Target, a DUF306 domain-containing protein from Leptomonas: MSGGPVSLVGQYKLIRVNGKAPETPAPVVLRLEAAPDNANKLRLHVKVANSMNGVVSIEDGKLKGPLMSTRMMGTPAQMTVEHILGSDLMEGVAYTLEDKVLKMTGKTGSLEWAAE
Starting antibody Fv, VH then VL: VH: QVQLQQSDAELVKPGASVKISCKASGYIFTDYEIHWAKQKPEQGLEWIGYIEPDTGDTKYNEKFKGKATLTADKSSSTAYMQLNSLTSEDSAVYFCKRDPEPHWGQGTTLTVSS VL: DIQMTQSPASLSVSVGETVTITCRASENIKNDLAWYQQKQGKSPQLLVYAAKYLEDGVPSRFSGSGSGTQYSLKINSLQSEDFGSYYCQHLYTPPYTFGGGTRLEIK

Backbone model:
Amino acid sequence: MSGGPVSLVGQYKLIRVNGKAPETPAPVVLRLEAAPDNANKLRLHVKVANSMNGVVSIEDGKLKGPLMSTRMMGTPAQMTVEHILGSDLMEGVAYTLEDKVLKMTGKTGSLEWAAE
Amino acid sequence: QVQLQQSDAELVKPGASVKISCKASGYIFTDYEIHWAKQKPEQGLEWIGYIEPDTGDTKYNEKFKGKATLTADKSSSTAYMQLNSLTSEDSAVYFCKRDPEPHWGQGTTLTVSS
Amino acid sequence: DIQMTQSPASLSVSVGETVTITCRASENIKNDLAWYQQKQGKSPQLLVYAAKYLEDGVPSRFSGSGSGTQYSLKINSLQSEDFGSYYCQHLYTPPYTFGGGTRLEIK
């Protein structure tokens, strides 16, 4: 059973996209920080090709929230990651955090992140 | 809290150059773009361009190429816009703005007067 | 370049009325549209992003809608603090042009 928002606070390196090693040209690092004045929300930052930022909430075992993004063209591998983060997260992604691996499973794909 | 603090108003003569600063605090400067916009009295906003502080990459509205030069200093978390060859048409309030998750600077008034 | 046509240019209304401001893009901007409020003598502030999502802290009487080339900002039950200027901006492809603005004044 996943803990509350505080247990997810941290920095994470992308280690899998759809079950396979990432093909992004550079490492992708996601940060989750406590949101001020709301214990059930996290501030999320990630740079893939674009900087993506927003506040996500934990609802029924899912992380959910829209991200705002810059508008650069990335490689296909980067765009795949950004689609999951930009589209699937908006609808909600199921998550687990086990053995320092955060797994996000969305409608179109999955991402796995190693806690640092 | 996120803050973009712009440099003070400028009164300058035609033909001069000016450099407007935009100091960021309350967030990681290199995680966001800085955009610049121009607003003349009783007129709308014009987008000038942006800089990505992490890489130094810029994009300009064609109307402002040669007029504006955007730079950033990562060590001071400060973005700059230099405006060259000033004319009275450059008199305006200039804003910096973070993107995504926009917060705007307070504006810098530039008056170009002979 | 994508042109943004914003209407009306000005509007005189009373507290409690409902207001709709529109922006038309010259081509599909895929919901990459922001709405800003600018009070006299102040910088703009974000109200709505991605056409329909309210920025945190913005009152629920504000709403954004639209798709493709047609977008609207609606203010239900207007309050005295809502008077000022409103701008849309597309964020689809550079240059990221603004609409011409709407001045909302007390009737």

The site on the target is mostly basic and polar strand surface (Arg31, Lys41, Arg43, His45, Lys47, Ser51, Asn53) beside a loop, Pro66 to Met72, that offers greasy Pro66 and Met68 as well as charged Arg71. Met90 adds a helical edge. In the starting design, VH acids face the basic residues: Asp31 pairs with target Arg31, Glu52 and Asp54 with Lys47, Asp99 with Arg71, and Glu101 with Arg43. VL Tyr49 and Tyr53 cover Pro66, joined by Met68 and Met90 respectively.

Residues are numbered sequentially along each chain. The structures are modelled and the binding outcomes are computed from them; nothing here has been measured. Each variant is compared with the parent sequence, the best design so far.

### Variant 1: VH 32 and 52

What happens when CDR-H1 and CDR-H2 are trimmed together by VH p.Tyr32Thr/p.Glu52Gly?

The variant is predicted to bind worse, so the parent sequence stands. In the parent, VH Tyr32 packs on and hydrogen-bonds to target Asn53, while VH Glu52 forms a salt bridge with target Lys47. The variant's interface is not modelled reliably enough to read new contacts. Probably the loss of an aromatic ring and an acid both matter, but the pair cannot be separated.

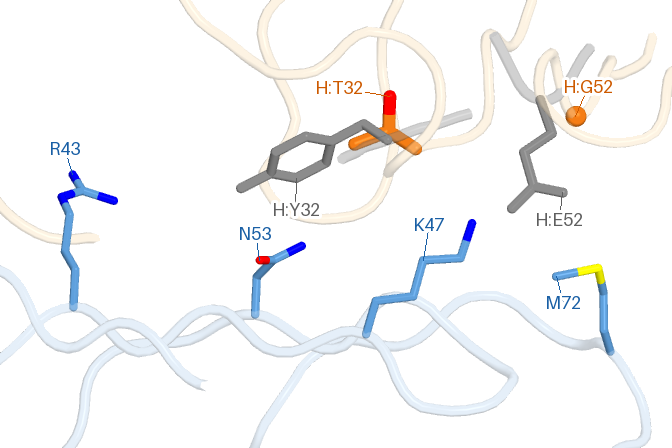
VH p.Tyr32Thr/p.Glu52Gly near target Arg43, Lys47, Asn53 and Met72, with the old side chains gray, the new ones orange and the target blue. Throughout, dashed lines are the polar contacts of just the one model drawn; the text goes by what most predictions agree on, which may be fewer bonds.

### Variant 2: VL 49 and 53

Can a small aliphatic residue and an acid replace two light-chain tyrosines, as in VL p.Tyr49Val/p.Tyr53Glu?

Predicted affinity is lower, and the parent sequence is kept. Tyr49, a framework residue, packs on target Pro66 and Met68; Tyr53, in CDR-L2, packs on Pro66 and Met90. No dependable contacts can be assigned to the replacements. A likely reason is that valine covers less surface and glutamate brings charge to a greasy patch.

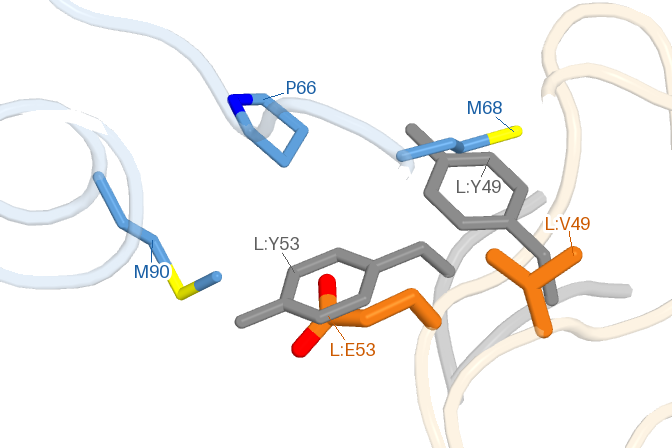
VL p.Tyr49Val/p.Tyr53Glu near target Pro66, Met68 and Met90.

### Variant 3: VH 31 and VL 53

How does the complex respond to VH p.Asp31Ser/VL p.Tyr53Leu, one substitution in CDR-H1 and one in CDR-L2?

The pair is predicted to destabilize the complex, leaving the parent sequence in place. VH Asp31 has a salt bridge with target Arg31, a hydrogen bond to His45 and a backbone hydrogen bond to Ser51. VL Tyr53 packs on Pro66 and Met90. The new interface is too uncertain to interpret, but serine cannot supply the lost charge, and leucine has no ring.

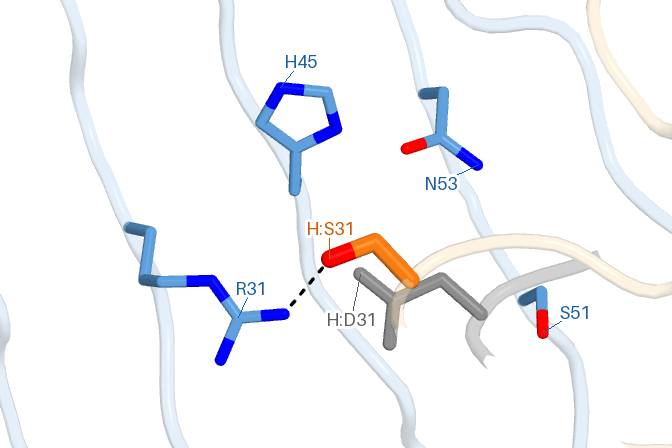
VH p.Asp31Ser, from this variant, near target Arg31, His45, Ser51 and Asn53.

### Variant 4: VH 100 and VL 49

Do flexible hydrophobic side chains serve in place of a proline and a tyrosine, in VH p.Pro100Leu/VL p.Tyr49Met?

This variant is predicted to bind more weakly and is not carried forward. VH Pro100, in CDR-H3, packs on target Met68, Ser69 and Thr70; VL Tyr49 packs on Pro66 and Met68. The model does not settle on a trustworthy arrangement for either replacement. Both new residues are hydrophobic, so greasiness alone is probably not enough here; which one costs more is unknown.

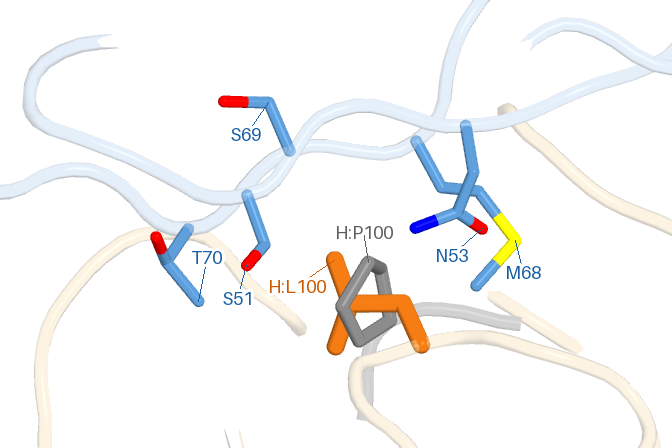
VH p.Pro100Leu, from this variant, near target Ser51, Asn53, Met68, Ser69 and Thr70.

### Variant 5: VL 49 and 96

What if two light-chain tyrosines, one in the framework and one in CDR-L3, become aliphatic through VL p.Tyr49Leu/p.Tyr96Met?

It is predicted to bind worse, and the parent sequence remains. Tyr49 packs on target Pro66 and Met68, and Tyr96 packs on Arg71. The replacement contacts cannot be read with confidence. The shared change is the loss of two aromatic rings, a plausible cause, though the shares of the two positions stay unknown.

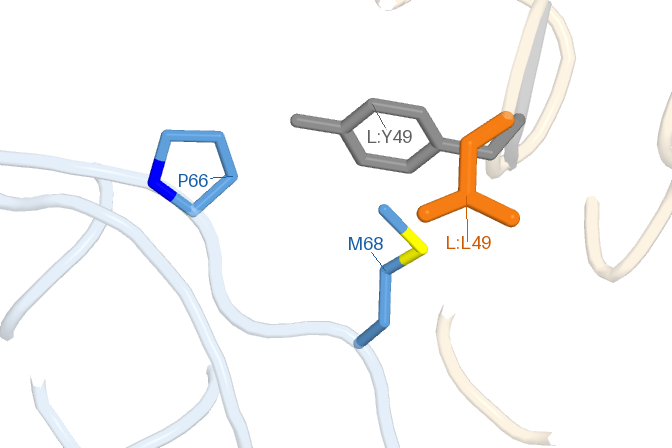
VL p.Tyr49Leu, from this variant, laid onto the parent's pose near target Pro66 and Met68.

### Variant 6: VH 33 and 101

What follows from removing a charge in CDR-H1 and shortening an acid in CDR-H3, with VH p.Glu33Gln/p.Glu101Asp?

The variant is predicted to bind more tightly and becomes the parent sequence. Gln33 still packs on target Thr70. Asp101 gives up the Arg43 salt bridge of Glu101 but hydrogen-bonds to Asn53 and keeps packing on Met68. Elsewhere, VH Ile28 now packs on Arg31, Tyr32 on His45 and Glu52 on Met72, while Asp99 loses its salt bridge with Arg71. The gains may outweigh the losses, but the contacts do not assign credit to either substitution.

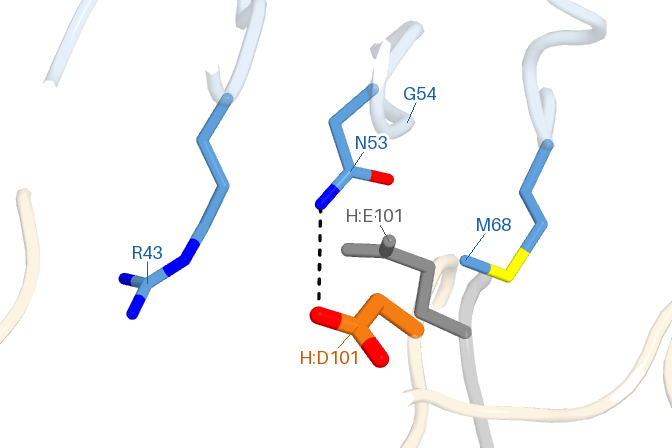
VH p.Glu101Asp, from this variant, near target Arg43, Asn53, Gly54 and Met68.

### Variant 7: VH 52

Should CDR-H2 keep an acid facing a lysine, or can a large aromatic take its place, as in VH p.Glu52Trp?

Predicted affinity is higher with tryptophan, and the variant is carried forward. Glu52 had a salt bridge with target Lys47 and packed on Met72. Trp52 loses the salt bridge but packs on Lys47, Thr70 and Met72. The neighbouring VH Asp54 also loses its salt bridge with Lys47, while VL Leu91 gains a backbone hydrogen bond to Arg71. The broad ring system probably repays the lost charge pairing by covering more surface.

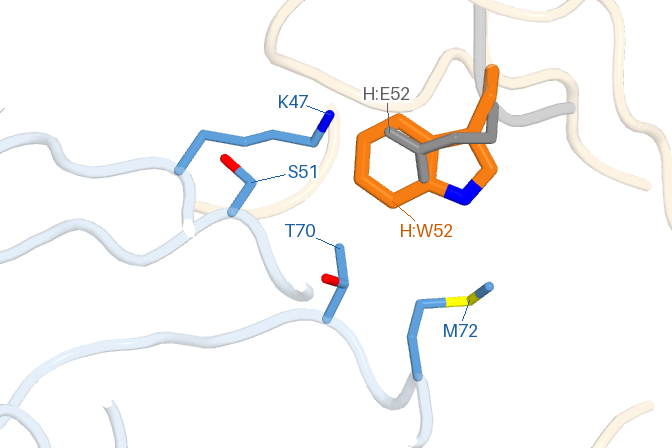
VH p.Glu52Trp near target Lys47, Ser51, Thr70 and Met72.

### Variant 8: VH 53

Does a CDR-H2 residue with no steady target contact matter at all, when changed by VH p.Pro53Ala?

Yes, according to the model: the substitution is predicted to stabilize the complex, and it joins the parent sequence. Neither Pro53 nor Ala53 holds a steady contact with the target. The recorded gain lies elsewhere, where VH Asp101 again hydrogen-bonds to target Asn53. How a change at position 53 would bring that about is not explained by the contacts.

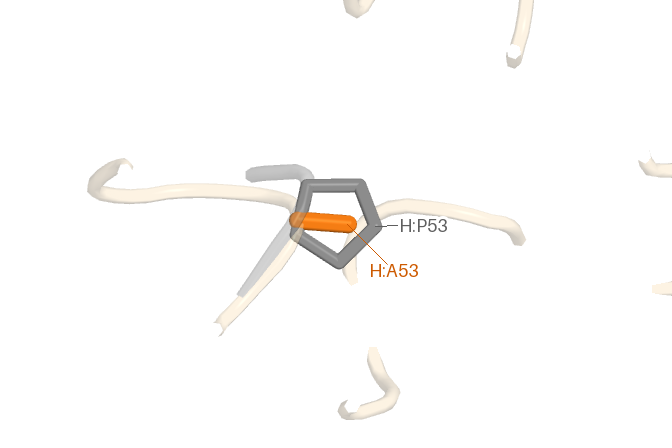
VH p.Pro53Ala, with no target residue close enough to be drawn.

### Variant 9: VH 31 and 33

Can CDR-H1 take two smaller polar residues, VH p.Asp31Thr/p.Gln33Asn?

The variant is predicted to bind far worse, so the parent sequence is unchanged. Asp31 hydrogen-bonds to target His45, packs on His45 and Lys47, and makes a backbone hydrogen bond to Ser51; Gln33 packs on Thr70. The variant's own contacts are not reliably resolved. Losing the negative charge of Asp31 beside basic residues is a reasonable suspect, but the shorter Asn33 may contribute too.

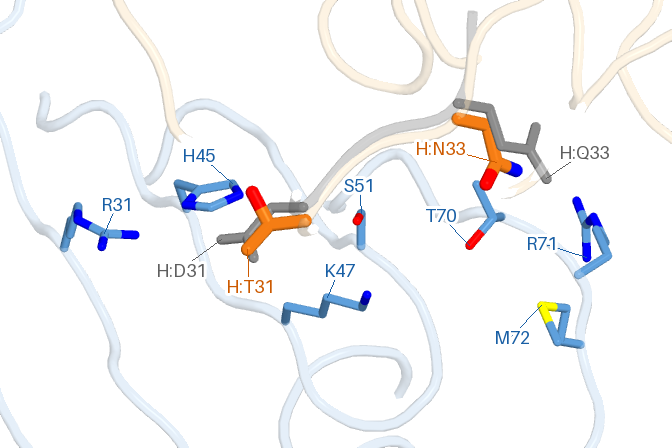
VH p.Asp31Thr/p.Gln33Asn near target Arg31, His45, Lys47, Ser51, Thr70, Arg71 and Met72.

### Variant 10: VH 33

What does a negative charge at this CDR-H1 position do on its own, when VH p.Gln33Glu restores the starting residue?

It is predicted to weaken binding greatly, and glutamine stays in the parent sequence. Both residues pack on target Thr70. VH Pro100 gains packing on Asn53, but VH Asp101 loses its hydrogen bond to that same residue. Glutamine and glutamate are nearly the same size, so charge is the likely culprit, although the contacts do not show why its effect is so large.

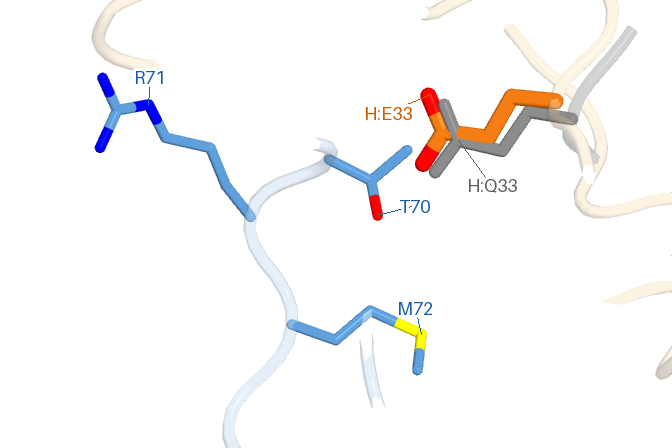
VH p.Gln33Glu near target Thr70, Arg71 and Met72.

### Variant 11: VH 101 and VL 49

How do a neutral CDR-H3 side chain and an acidic framework one perform together in VH p.Asp101Asn/VL p.Tyr49Glu?

The complex is predicted to be strongly destabilized, and the pair is dropped. VH Asp101 has a salt bridge with target Arg43, a hydrogen bond to Asn53 and packing on Met68. VL Tyr49 packs on Pro66 and Met68. The variant yields no interface firm enough to compare. Asparagine cannot keep the salt bridge, and glutamate is a poor substitute for a ring on greasy surface; either could drive the loss.

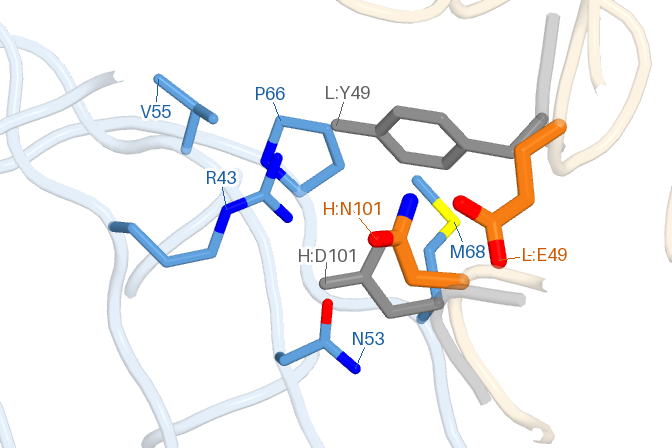
VH p.Asp101Asn/VL p.Tyr49Glu near target Arg43, Asn53, Val55, Pro66 and Met68.

### Variant 12: VH 32

Is polarity enough at this CDR-H1 position, or is the ring needed, when VH p.Tyr32Asn is made alone?

Much weaker binding is predicted, so tyrosine remains. Tyr32 packs on and hydrogen-bonds to target His45 and Asn53. Asn32 keeps only a hydrogen bond, now to Ser51. The disturbance spreads: VH Asp31 loses its His45 contacts and VH Asp101 its hydrogen bond to Asn53, while VH Pro100 and VL Leu46 gain packing on Asn53 and Met68. Asparagine is probably too small to replace the aromatic packing.

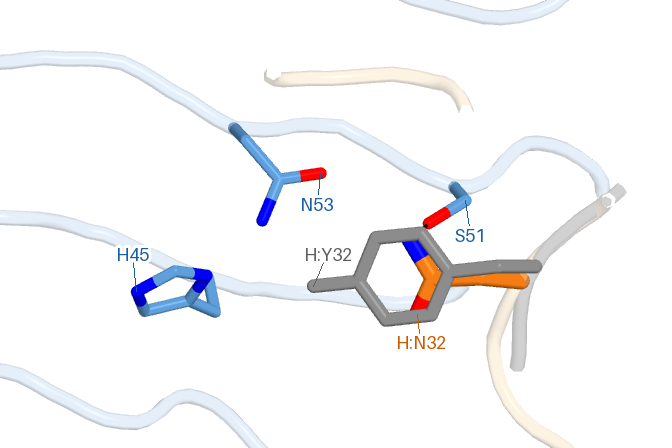
VH p.Tyr32Asn near target His45, Ser51 and Asn53.

### Variant 13: VL 53 and 93

What changes when CDR-L2 loses a hydroxyl and CDR-L3 gains a lysine, through VL p.Tyr53Phe/p.Thr93Lys?

This variant is predicted to bind better and becomes the parent sequence. Tyr53 packs on target Pro66 in the previous parent; Phe53 packs on both Pro66 and Met90. Neither Thr93 nor Lys93 has a steady target contact, though VL Leu91 now packs on Arg71. Phenylalanine, the less polar ring, plausibly suits the greasy patch, but any contribution from Lys93 is not isolated.

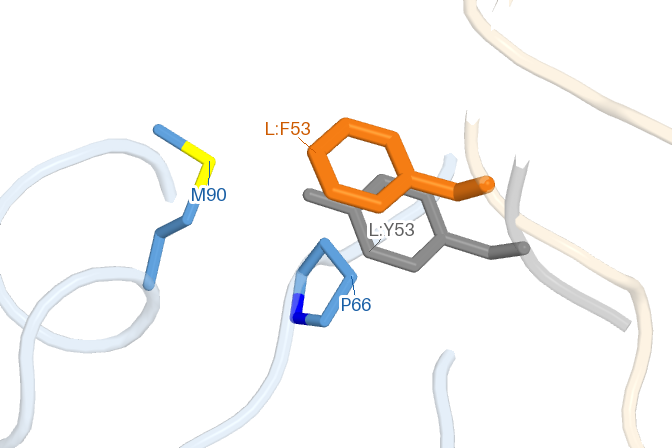
VL p.Tyr53Phe, from this variant, near target Pro66 and Met90.

### Variant 14: VH 101 and VL 32

Can a hydrophobic CDR-H3 residue be paired with a neutral CDR-L1 one, as in VH p.Asp101Val/VL p.Asp32Gln?

Predicted affinity falls sharply, and the parent sequence is retained. Val101 still packs on target Asn53 and Met68 but loses the hydrogen bond of Asp101 to Asn53. VL Gln32 gains a hydrogen bond to and packing on Arg71, where Asp32 had only marginal contact. VH Pro102 also gains packing on Met68, while VL Asp56 loses its packing on Val55. The missing polar, charged group at VH 101 may outweigh these gains.

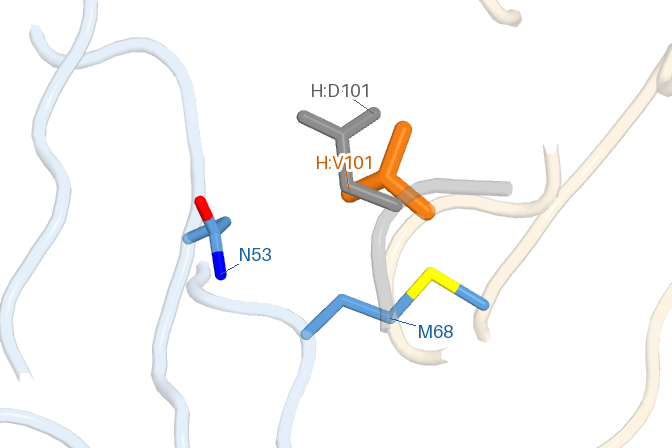
VH p.Asp101Val, from this variant, near target Asn53 and Met68.

### Variant 15: VH 54 and VL 49

What is the effect of neutralizing a CDR-H2 acid while making the framework tyrosine aliphatic, in VH p.Asp54Gln/VL p.Tyr49Leu?

The prediction is far weaker binding, and neither substitution is kept. VH Asp54 forms a salt bridge with target Lys47. VL Tyr49 packs on Pro66 and Met68, and its side chain hydrogen-bonds to the backbone of Pro66. The variant's contacts are too poorly defined to use. Glutamine cannot form the salt bridge and leucine cannot form the hydrogen bond, so both losses are plausible causes.

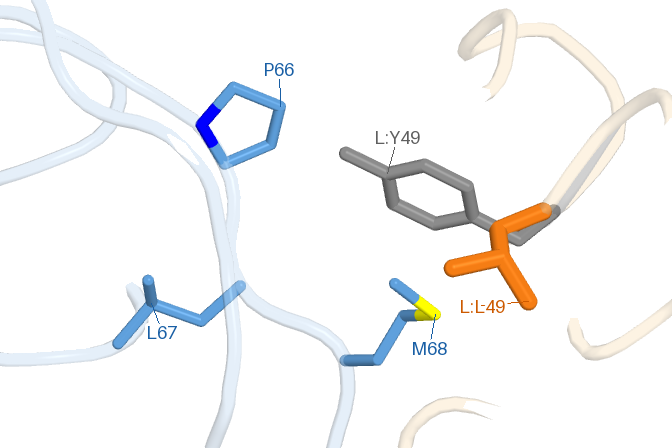
VL p.Tyr49Leu, from this variant, laid onto the parent's pose near target Pro66, Leu67 and Met68.

### Variant 16: VH 101 and VL 53

Does CDR-H3 accept the longer acid again if CDR-L2 also turns acidic, in VH p.Asp101Glu/VL p.Phe53Asp?

The variant is predicted to bind far worse, and the parent sequence stays. VH Asp101 hydrogen-bonds to target Asn53 and packs on Met68; VL Phe53 packs on Pro66 and Met90. What replaces these contacts is not confidently modelled. A charged aspartate is an unlikely match for the greasy surface under Phe53, but the longer VH side chain may also contribute.

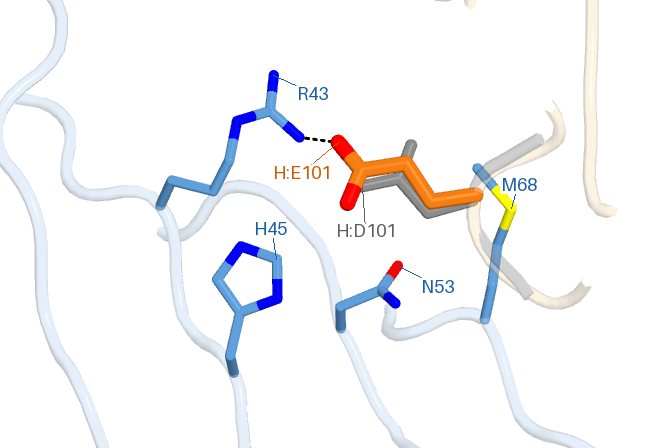
VH p.Asp101Glu, from this variant, near target Arg43, His45, Asn53 and Met68.

### Variant 17: VL 49

Could a long, positively charged framework side chain do the tyrosine's work, with VL p.Tyr49Lys made alone?

It is predicted to destabilize the complex severely, so the parent sequence is unchanged. Lys49 packs on target Met68 but loses the packing on Pro66 and the hydrogen bond to its backbone. VL Asp32 gains a salt bridge with Arg71, while VH Asp99 loses one. VH Asp101 loses its hydrogen bond to Asn53 and packing on Met68. Lysine has no ring and adds positive charge to an already basic site, a likely mismatch.

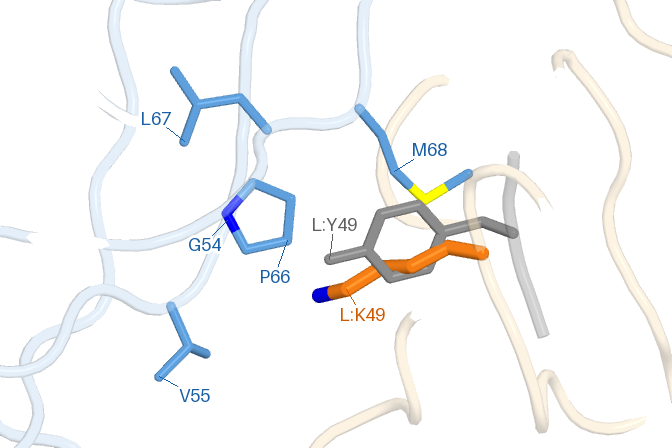
VL p.Tyr49Lys near target Gly54, Val55, Pro66, Leu67 and Met68.

### The final sequence and what the target wants

The best design carries VH Gln33, Trp52, Ala53 and Asp101 with VL Phe53 and Lys93, and is predicted to bind far more tightly than the start.

Final antibody Fv, VH then VL: VH: QVQLQQSDAELVKPGASVKISCKASGYIFTDYQIHWAKQKPEQGLEWIGYIWADTGDTKYNEKFKGKATLTADKSSSTAYMQLNSLTSEDSAVYFCKRDPDPHWGQGTTLTVSS VL: DIQMTQSPASLSVSVGETVTITCRASENIKNDLAWYQQKQGKSPQLLVYAAKFLEDGVPSRFSGSGSGTQYSLKINSLQSEDFGSYYCQHLYKPPYTFGGGTRLEIK

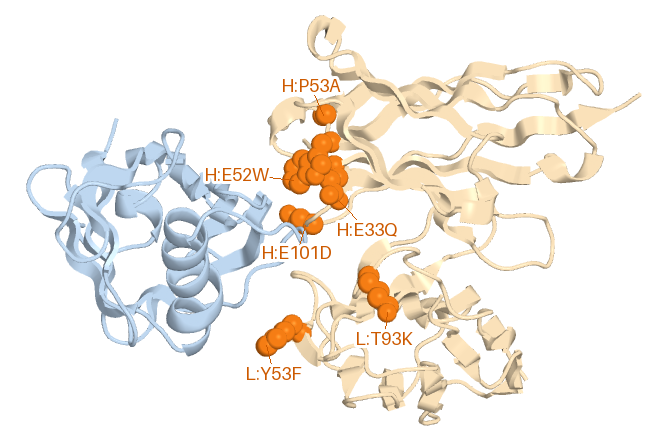
The whole final complex, target pale blue and binder pale orange, with the side chains that differ from the start as orange spheres.

The predictions favor a binder that sets acids against the target's basic strands and aromatics against its greasy loop. VH Asp31, Asp54 and Asp99 face His45, Lys47 and Arg71 respectively. Replacing Asp31 or Asp54 with a neutral residue accompanies weaker predicted binding, though always alongside another substitution; Asp99 is never tested.

Acids do not help everywhere. VH 33, over Thr70, favors neutral glutamine over glutamate, as a single substitution shows. At VH 101, aspartate by Asn53 and Met68 is the favored residue, while asparagine, valine and glutamate all appear in weaker variants, each with a partner change.

Aromatic residues carry much of the rest. VH Tyr32 spans His45 and Asn53, and asparagine alone is a poor replacement. VH Trp52 covers Lys47, Thr70 and Met72, and improves the prediction by itself. VL Tyr49 holds Pro66 and Met68; lysine fails there alone, and valine, methionine, leucine and glutamate fail in combination. VL 53 favors phenylalanine against Pro66 and Met90, with leucine and acids best avoided, although its tests all include a partner.

VH Pro100 is worth keeping over the same loop, with the caution that its leucine variant also changes VL Tyr49. The benefit of VH Ala53 is predicted without a contact to explain it, and that of VL Lys93 remains unproven.